# Redesigning a nanobody against a GNAT acetyltransferase, one mutant at a time

The target is a GNAT family N-acetyltransferase from Bacillales: MQYYKIDKITKENFGNSFGNIYGIDQFIGETEYWNRGVGTLLVSSVVSFLYEHEKADKVIMDPQVRNLRALRCYEKCGFKKVKILPKHELHEGEYRDCWLIEHTRD

The starting binder is a nanobody, numbered straight along the chain: QVQLQESGGGLVQPGGSLRLSCAASGFTFSAYDMRWYRQAPGEEREFVAFINFSDDYTNYADSVKGRFTISRDNGKNTLYLQMNSLKPEDTAVYFCVATRRLRGASWGQGTQVTVSS

The predicted pose of the binder on its target:
Amino acid sequence: MQYYKIDKITKENFGNSFGNIYGIDQFIGETEYWNRGVGTLLVSSVVSFLYEHEKADKVIMDPQVRNLRALRCYEKCGFKKVKILPKHELHEGEYRDCWLIEHTRD
Amino acid sequence: QVQLQESGGGLVQPGGSLRLSCAASGFTFSAYDMRWYRQAPGEEREFVAFINFSDDYTNYADSVKGRFTISRDNGKNTLYLQMNSLKPEDTAVYFCVATRRLRGASWGQGTQVTVSS
């Protein structure tokens, strides 16, 4: 799982947002841990690190709409669905719709 | 690593045309949204044009609509900007910009366009 700072171009592209925003991605290999209940711990730990050490105001992710198991896990971690991003990702020659999801400190 | 190199800038008279190119390497070009930005002396960088990675949507700043055309050739890993009816206010350094999903933008070094008599 990787994290990165959201820049001005990306904020403008996906909505007018202020503050220190970070994004989180997952790797395909990490999905095996979701079946063991480790996924919520990993996601929650990264979110807490971003709030504590990077002083994030908001954390966002863009999981594919079809990845129901991961979406369920992120929602258990406190992420909320914001909107669909149509044709957001090219994956193995196919366009994939994604959810924009966010976690805020409340 | 994302590498972007602009070319095609130069000096042109008002009403003239230029075609900018941006050669891309080090990444899967067809998976990236592409933009042109420009920066005049003493100004902030401003948006010029956008083309999505699937090549089915474009968008332009109001100041260039009808005069500029963004395009891409995924077979040559190249982004283009056709600039027609150039005006002195189009004088700027033009930057090629690549983004993918929520990741941060990668910027080229820029190419100078000067529109003057």

Every structure and every binding outcome below comes from a computer model; none of it was measured in a lab.

## 1. R35H, F53N, V97T and A105G

What do R35H, F53N, V97T and A105G, made together, do to the binder's affinity for the target? Nothing meaningful; affinity is predicted to hold steady, so the starting design remains the best design so far.

The largest change is at F53, in CDR2. The phenylalanine lies across target residues K87, H88, E89, L90 and Y95. N53 keeps only Y95 from that group, but its side chain hydrogen-bonds to the backbone of K87. In CDR1, H35 still rests against the target's helix residue I9, as R35 did. T97, in CDR3, now leans on I9 too, where V97 hardly reached it. G105 keeps the hydrogen bond that A105 makes from its backbone to D7, as expected when only a small side chain is removed. Losses and gains may offset each other, but the mutations come as a set and can't be scored one by one.

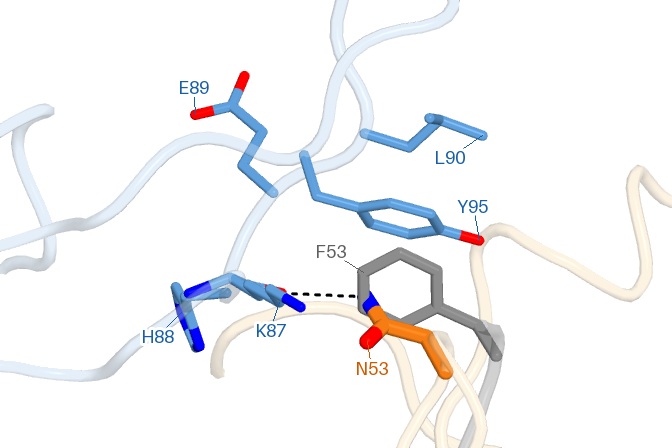
F53N beside target residues K87, H88, E89, L90 and Y95, with the old side chain in gray, the new one in orange and the target in blue. The close-ups each come from a single predicted structure, whose polar contacts are dashed; only those that persist from model to model count as bonds in the text.

## 2. R101G and A105D

Predict the direction in which R101G plus A105D shifts affinity for the target. Downward; affinity likely drops, and by a lot. Neither mutation is kept.

R101 sits in CDR3 among target acids, with salt bridges to D25, D62 and E89, and it also lies against H88. A105 offers its backbone to D7. The model can't place this mutant reliably, so there are no new contacts to read. Charge is the likely problem: glycine can't pair with those acids, and D105 brings a negative charge close to D7, another acid. How the damage divides between the two mutations is unknown.

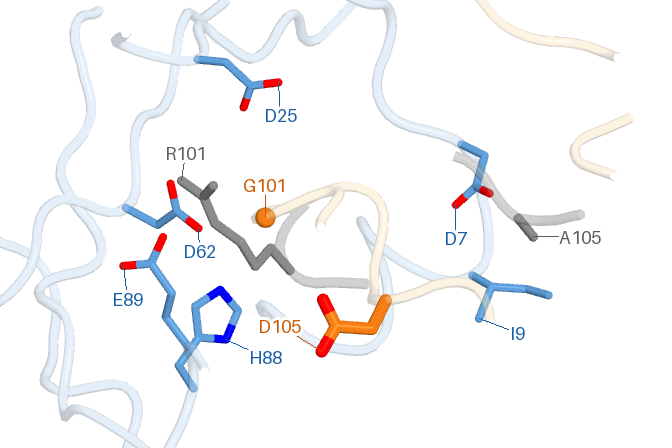
R101G and A105D near target residues D7, I9, D25, D62, H88 and E89.

## 3. L102M

Thinking about L102M for the binder. Worth it? Probably not; binding is predicted to fall sharply, and L102 stays.

L102, in CDR3, fills a mostly greasy pocket on the target formed by Y4, T10, F14, I60, M61 and D62. Methionine is also hydrophobic, and M102 still touches all of these except T10. That one missing contact seems too little to account for such a large drop, so the contacts leave this result mostly unexplained.

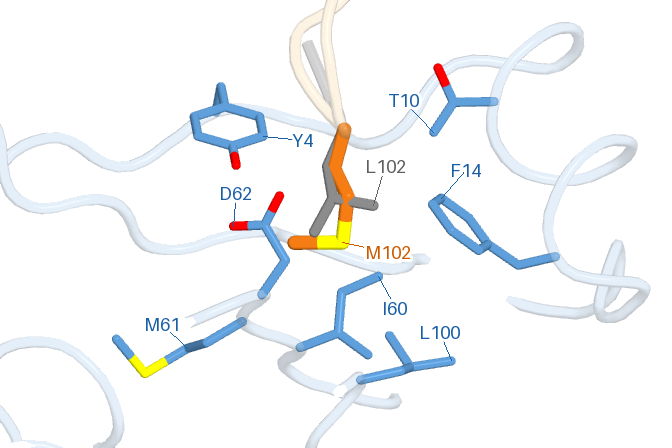
L102M in the pocket lined by target residues Y4, T10, F14, I60, M61, D62 and L100.

## 4. S54A

What does S54A do to the binder's affinity for the target? Very little; affinity is predicted to stay where it was. The best design so far keeps its serine.

S54 is a CDR2 residue resting against Y95, on a strand of the target. A54 does the same. The serine's hydroxyl makes no listed hydrogen bond to the target, which probably explains why removing it costs so little.

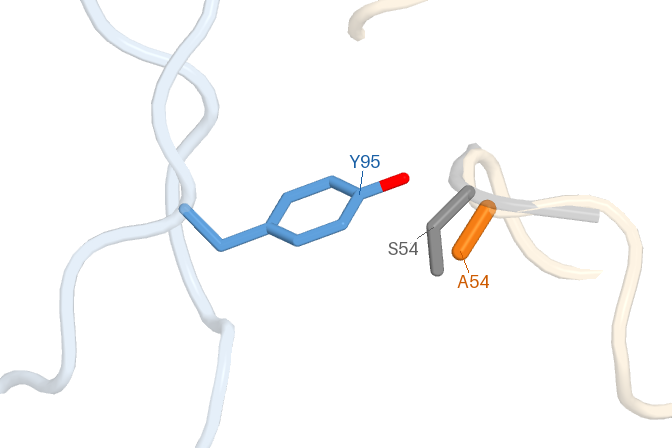
S54A next to target residue Y95.

## 5. V97I and R101L

Predict the direction in which V97I plus R101L shifts affinity for the target. Downward, with a large loss expected. The best design so far is unchanged.

Both residues are in CDR3. V97 scarcely meets the target's I9, while R101 holds salt bridges to D25, D62 and E89. Once again the model finds no dependable placement for the mutant. Leucine has a fair amount of bulk but no charge, so it can't replace those salt bridges, and that is the likeliest reason for the fall. V97I changes at the same time, though, so its share can't be ruled out.

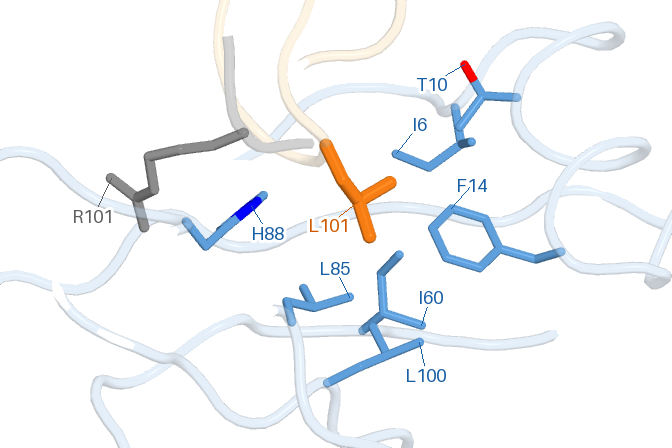
R101L near target residues I6, T10, F14, I60, L85, H88 and L100.

## 6. F53V, S54H, L102F and R103F

Thinking about F53V, S54H, L102F and R103F for the binder. Worth it? Probably not; a steep fall in binding is predicted, and all four are dropped.

Two of these residues are in CDR2: F53, spread over K87, H88, E89, L90 and Y95, and S54, against Y95. The other two are in CDR3: L102, in its pocket, and R103, which hydrogen-bonds to Q2, touches Y4 and forms a salt bridge with D25. The modelled mutant has no trustworthy pose. One plausible contributor is the charge lost at 103, since phenylalanine can't pair with D25. With four changes at once, that remains a suspicion.

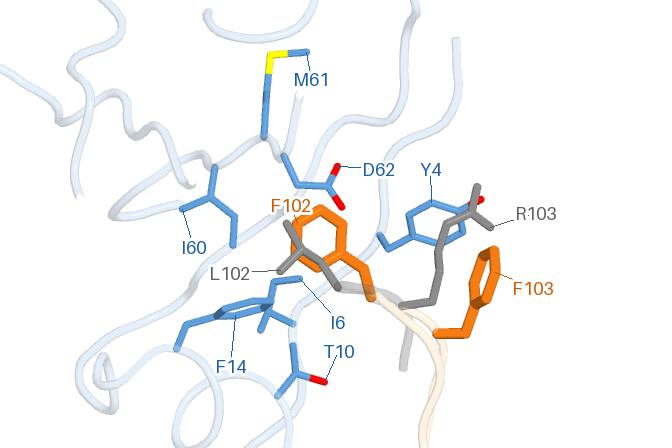
L102F and R103F near target residues Y4, I6, T10, F14, I60, M61 and D62.

## 7. L102R

What does L102R do to the binder's affinity for the target? Lowers it, and the predicted loss is large. Leucine stays at 102.

This mutation stands alone, so the result belongs to it. L102 sits among Y4, T10, F14, I60, M61 and D62 of the target. The model gives no reliable position for R102. A long, charged side chain is probably a poor match for a pocket with so much hydrophobic surface, even with the acid D62 at hand.

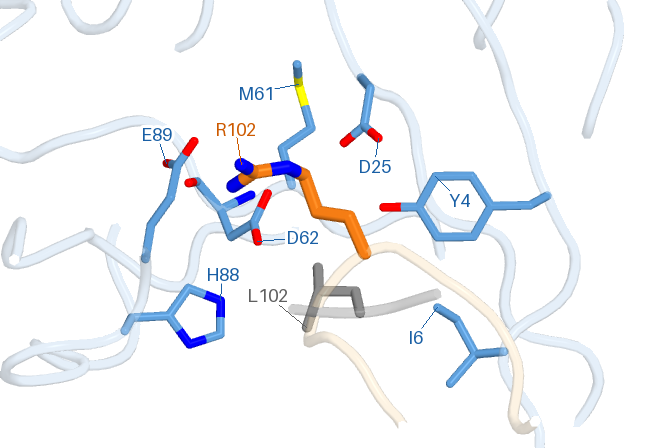
L102R laid onto the earlier design's pose, with target residues Y4, I6, D25, M61, D62, H88 and E89.

## 8. R103P

Predict the direction in which R103P shifts affinity for the target. Downward; affinity likely drops a long way, and R103 is retained.

R103, near the end of CDR3, has a salt bridge with the strand residue D25, a hydrogen bond to Q2 and contact with Y4. Proline has no charge and no polar side-chain group, so it can't rebuild the first two. That probably explains the loss, although the mutant's pose is too uncertain to show what takes their place.

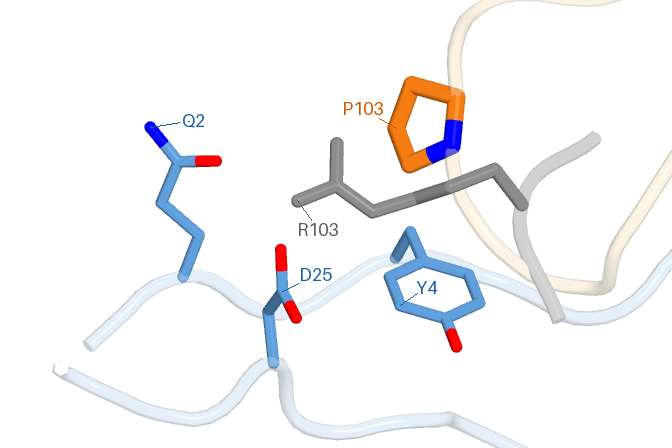
R103P near target residues Q2, Y4 and D25.

## 9. S54Y

Thinking about S54Y for the binder. Worth it? Not for binding; no real change is predicted, so serine stays in the best design so far.

S54 touches only Y95. The much larger Y54 keeps that contact and reaches K87, in a neighboring loop of the target. L102 also comes up against L100. The added contact seems to bring little, perhaps because the tyrosine's hydroxyl finds no hydrogen-bond partner on the target.

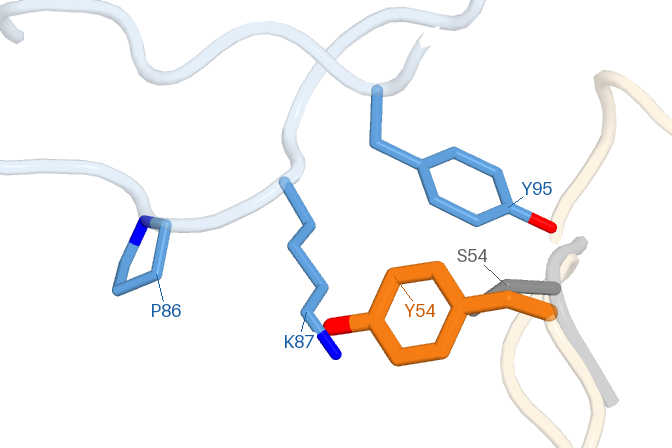
S54Y near target residues P86, K87 and Y95.

## 10. S30I, A31M, R35V and L102V

What do S30I, A31M, R35V and L102V do to the binder's affinity for the target? Together they lower it, by a wide margin in the prediction. None is carried forward.

Three of the four are in CDR1. S30 only grazes L90, A31 rests against L90, and R35 lies on I9. The fourth, L102, is the CDR3 residue in the pocket. The model settles on no clear pose. Valine is smaller than leucine and may fill that pocket less well, but nothing here separates L102V from the CDR1 changes.

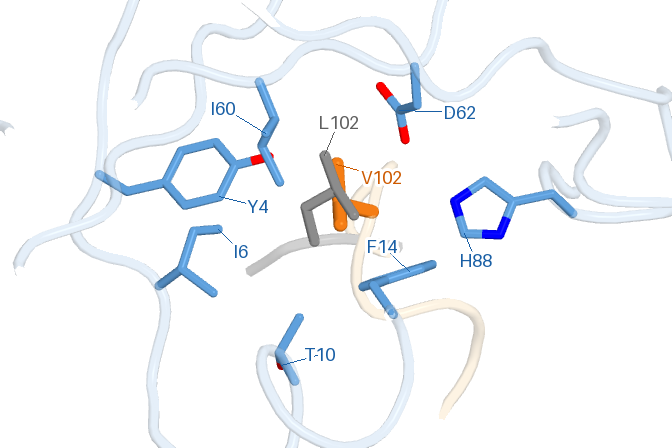
L102V near target residues Y4, I6, T10, F14, I60, D62 and H88.

## 11. D33Y and F53L

Predict the direction in which D33Y plus F53L shifts affinity for the target. Upward; affinity likely rises, and by a large amount. Both mutations enter the best design so far.

D33, in CDR1, has no steady contact with the target. Y33 lies against H88 and hydrogen-bonds to it. In CDR2, L53 gives up most of what F53 touched and keeps Y95. Elsewhere, the backbone of S30 now hydrogen-bonds to Y95, and Y37 hydrogen-bonds to the helix residue E12. The new contact with H88 is a likely source of the gain, as tyrosine offers both an aromatic ring and a hydroxyl. Still, the two mutations arrive together, and F53L may matter as well.

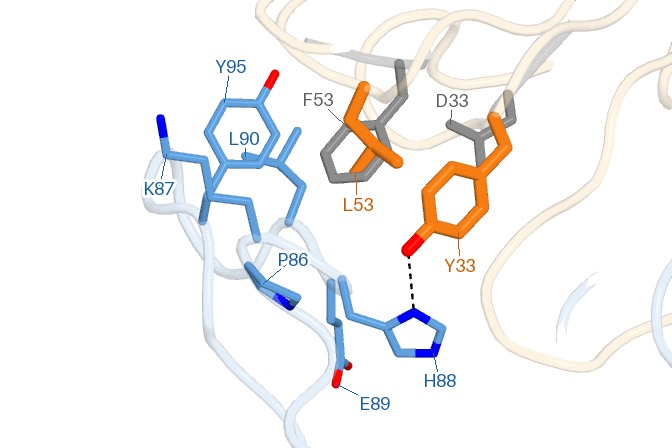
F53L and D33Y near target residues P86, K87, H88, E89, L90 and Y95.

## 12. T99Q

Thinking about T99Q for the binder. Worth it? Probably, yes. A gain in binding is predicted, and Q99 joins the best design so far.

T99, in CDR3, barely meets I9. Q99 hydrogen-bonds to T10, on the same target helix. Glutamine's longer polar side chain probably makes that possible. The surroundings shift too: Y33 now touches F14, and L102 gains H88 but loses M61. R35 swaps a hydrogen bond with N13 for simple contact with it.

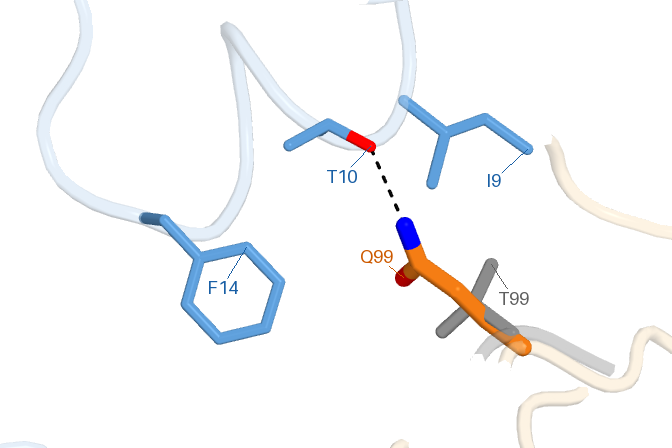
T99Q near target residues I9, T10 and F14.

## 13. Y33W

What does Y33W do to the binder's affinity for the target? Lowers it, with a large predicted drop. Y33 stays.

Y33 touches F14 and H88 and hydrogen-bonds to H88. W33, also aromatic, still touches both residues but loses the hydrogen bond, which is the likely weakness of the swap. Two neighboring contacts go as well: the hydrogen bond from S30's backbone to Y95, and L102's contact with H88.

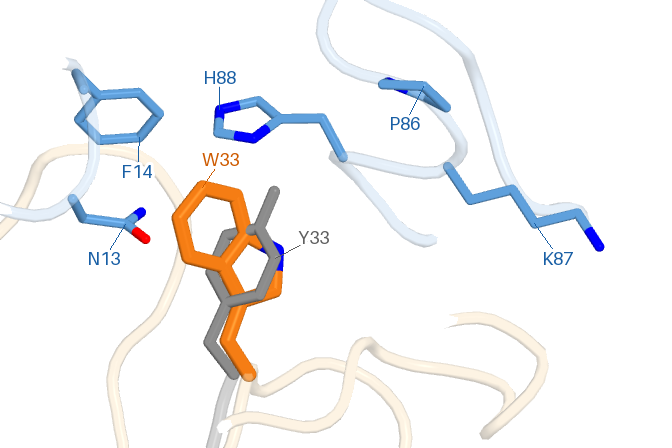
Y33W near target residues N13, F14, P86, K87 and H88.

## 14. L102D

Predict the direction in which L102D shifts affinity for the target. Downward; a severe loss is likely, and leucine is kept.

In the best design so far, L102 touches Y4, T10, F14, I60, D62 and H88. Aspartate puts a negative charge into this largely hydrophobic spot, beside the target's own acid D62. That is probably unfavorable, although the mutant has no pose clear enough to show it.

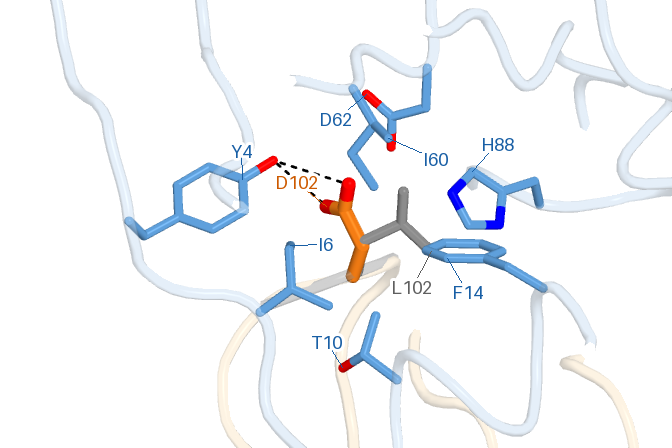
L102D near target residues Y4, I6, T10, F14, I60, D62 and H88.

## 15. S30R, S54A, L102T and G104P

Thinking about S30R, S54A, L102T and G104P for the binder. Worth it? Probably, yes. Binding is predicted to improve, and all four join the best design so far.

R30 now rests against L90 while its backbone keeps the hydrogen bond to Y95. A54 touches K87 as well as Y95. T102 gives up Y4 packing, D62 and H88, but hydrogen-bonds to Y4 and stays against T10, F14 and I60. P104 lies on Y4, where G104 only just reached D7. Nearby, L53 gains H88 and a backbone hydrogen bond to Y95. Threonine's mix of a methyl and a hydroxyl may suit this part of the pocket, but the credit can't be divided among the four.

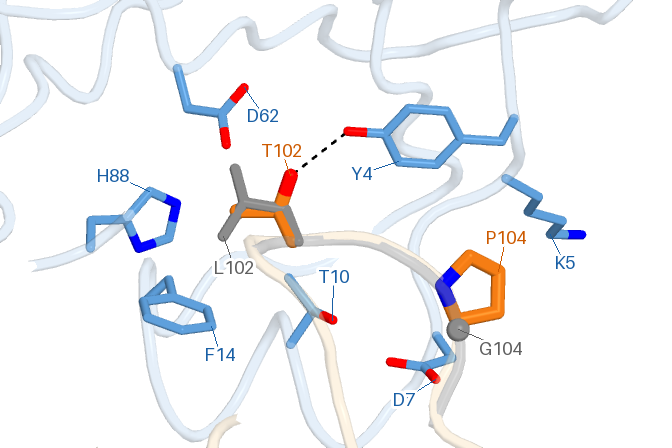
L102T and G104P near target residues Y4, K5, D7, T10, F14, D62 and H88.

## 16. Y33I, R35Y, T102H and P104Y

What do Y33I, R35Y, T102H and P104Y do to the binder's affinity for the target? Together they lower it, and the predicted fall is large. All four are rejected.

I33 still meets F14 but loses H88 entirely, including the hydrogen bond, which isoleucine has no polar group to make. That is a likely part of the cost. Y35 touches I9 and N13. H102 hydrogen-bonds to Y4 and D62 and gains neighbors such as I6 and G23, while Y104 leaves Y4 for D7. R30's backbone loses its hydrogen bond to Y95. New contacts evidently don't guarantee a better prediction, and the separate effects stay hidden.

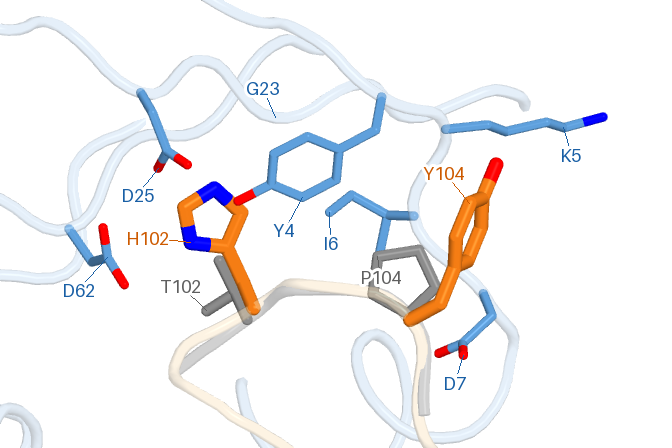
T102H and P104Y near target residues Y4, K5, I6, D7, G23, D25 and D62.

## The final design

The overall best is the mutant from trial 15. It carries S30R, D33Y, F53L, S54A, T99Q, L102T and G104P, and is predicted to bind far better than the start.

The final sequence: QVQLQESGGGLVQPGGSLRLSCAASGFTFRAYYMRWYRQAPGEEREFVAFINLADDYTNYADSVKGRFTISRDNGKNTLYLQMNSLKPEDTAVYFCVAQRRTRPASWGQGTQVTVSS

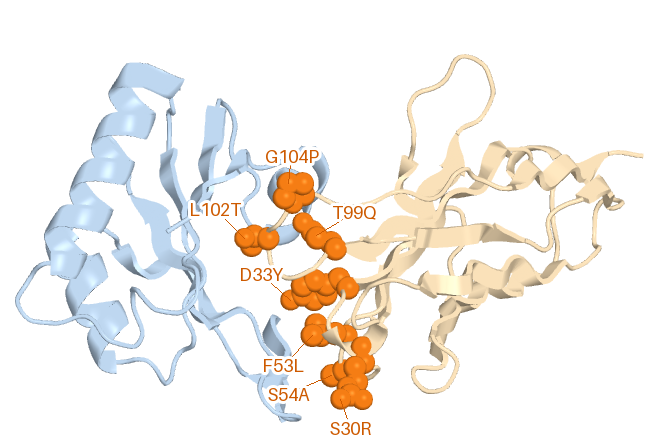
The whole final complex, with the target in pale blue, the binder in pale orange and the side chains that differ from the start as orange spheres.

## What this target wants from a binder

The predictions favor positive charge facing the target's acids. R103 pairs with D25, and replacing it with proline alone is costly. R101 pairs with D25, D62 and E89; both mutants that lose it fail, though each carries a second mutation.

Position 33 favors tyrosine, which both touches and hydrogen-bonds to H88. Tryptophan keeps the touch without the bond and does much worse. At 99, glutamine's hydrogen bond to T10 is favored.

Position 102 is the most exacting. Methionine, arginine and aspartate each fail alone, so charge looks especially risky there. Threonine succeeds, but only alongside three other changes, so it isn't a proven swap by itself.

Position 54 is forgiving: alanine and tyrosine each leave the prediction unchanged. Leucine at 53, arginine at 30 and proline at 104 all belong to improved designs, but none was tested alone. At 105, a small residue keeps the backbone hydrogen bond to D7, while aspartate appears only in a failed pair. The safest reading is to keep the arginines and Y33, avoid charge at 102, and explore first at 54.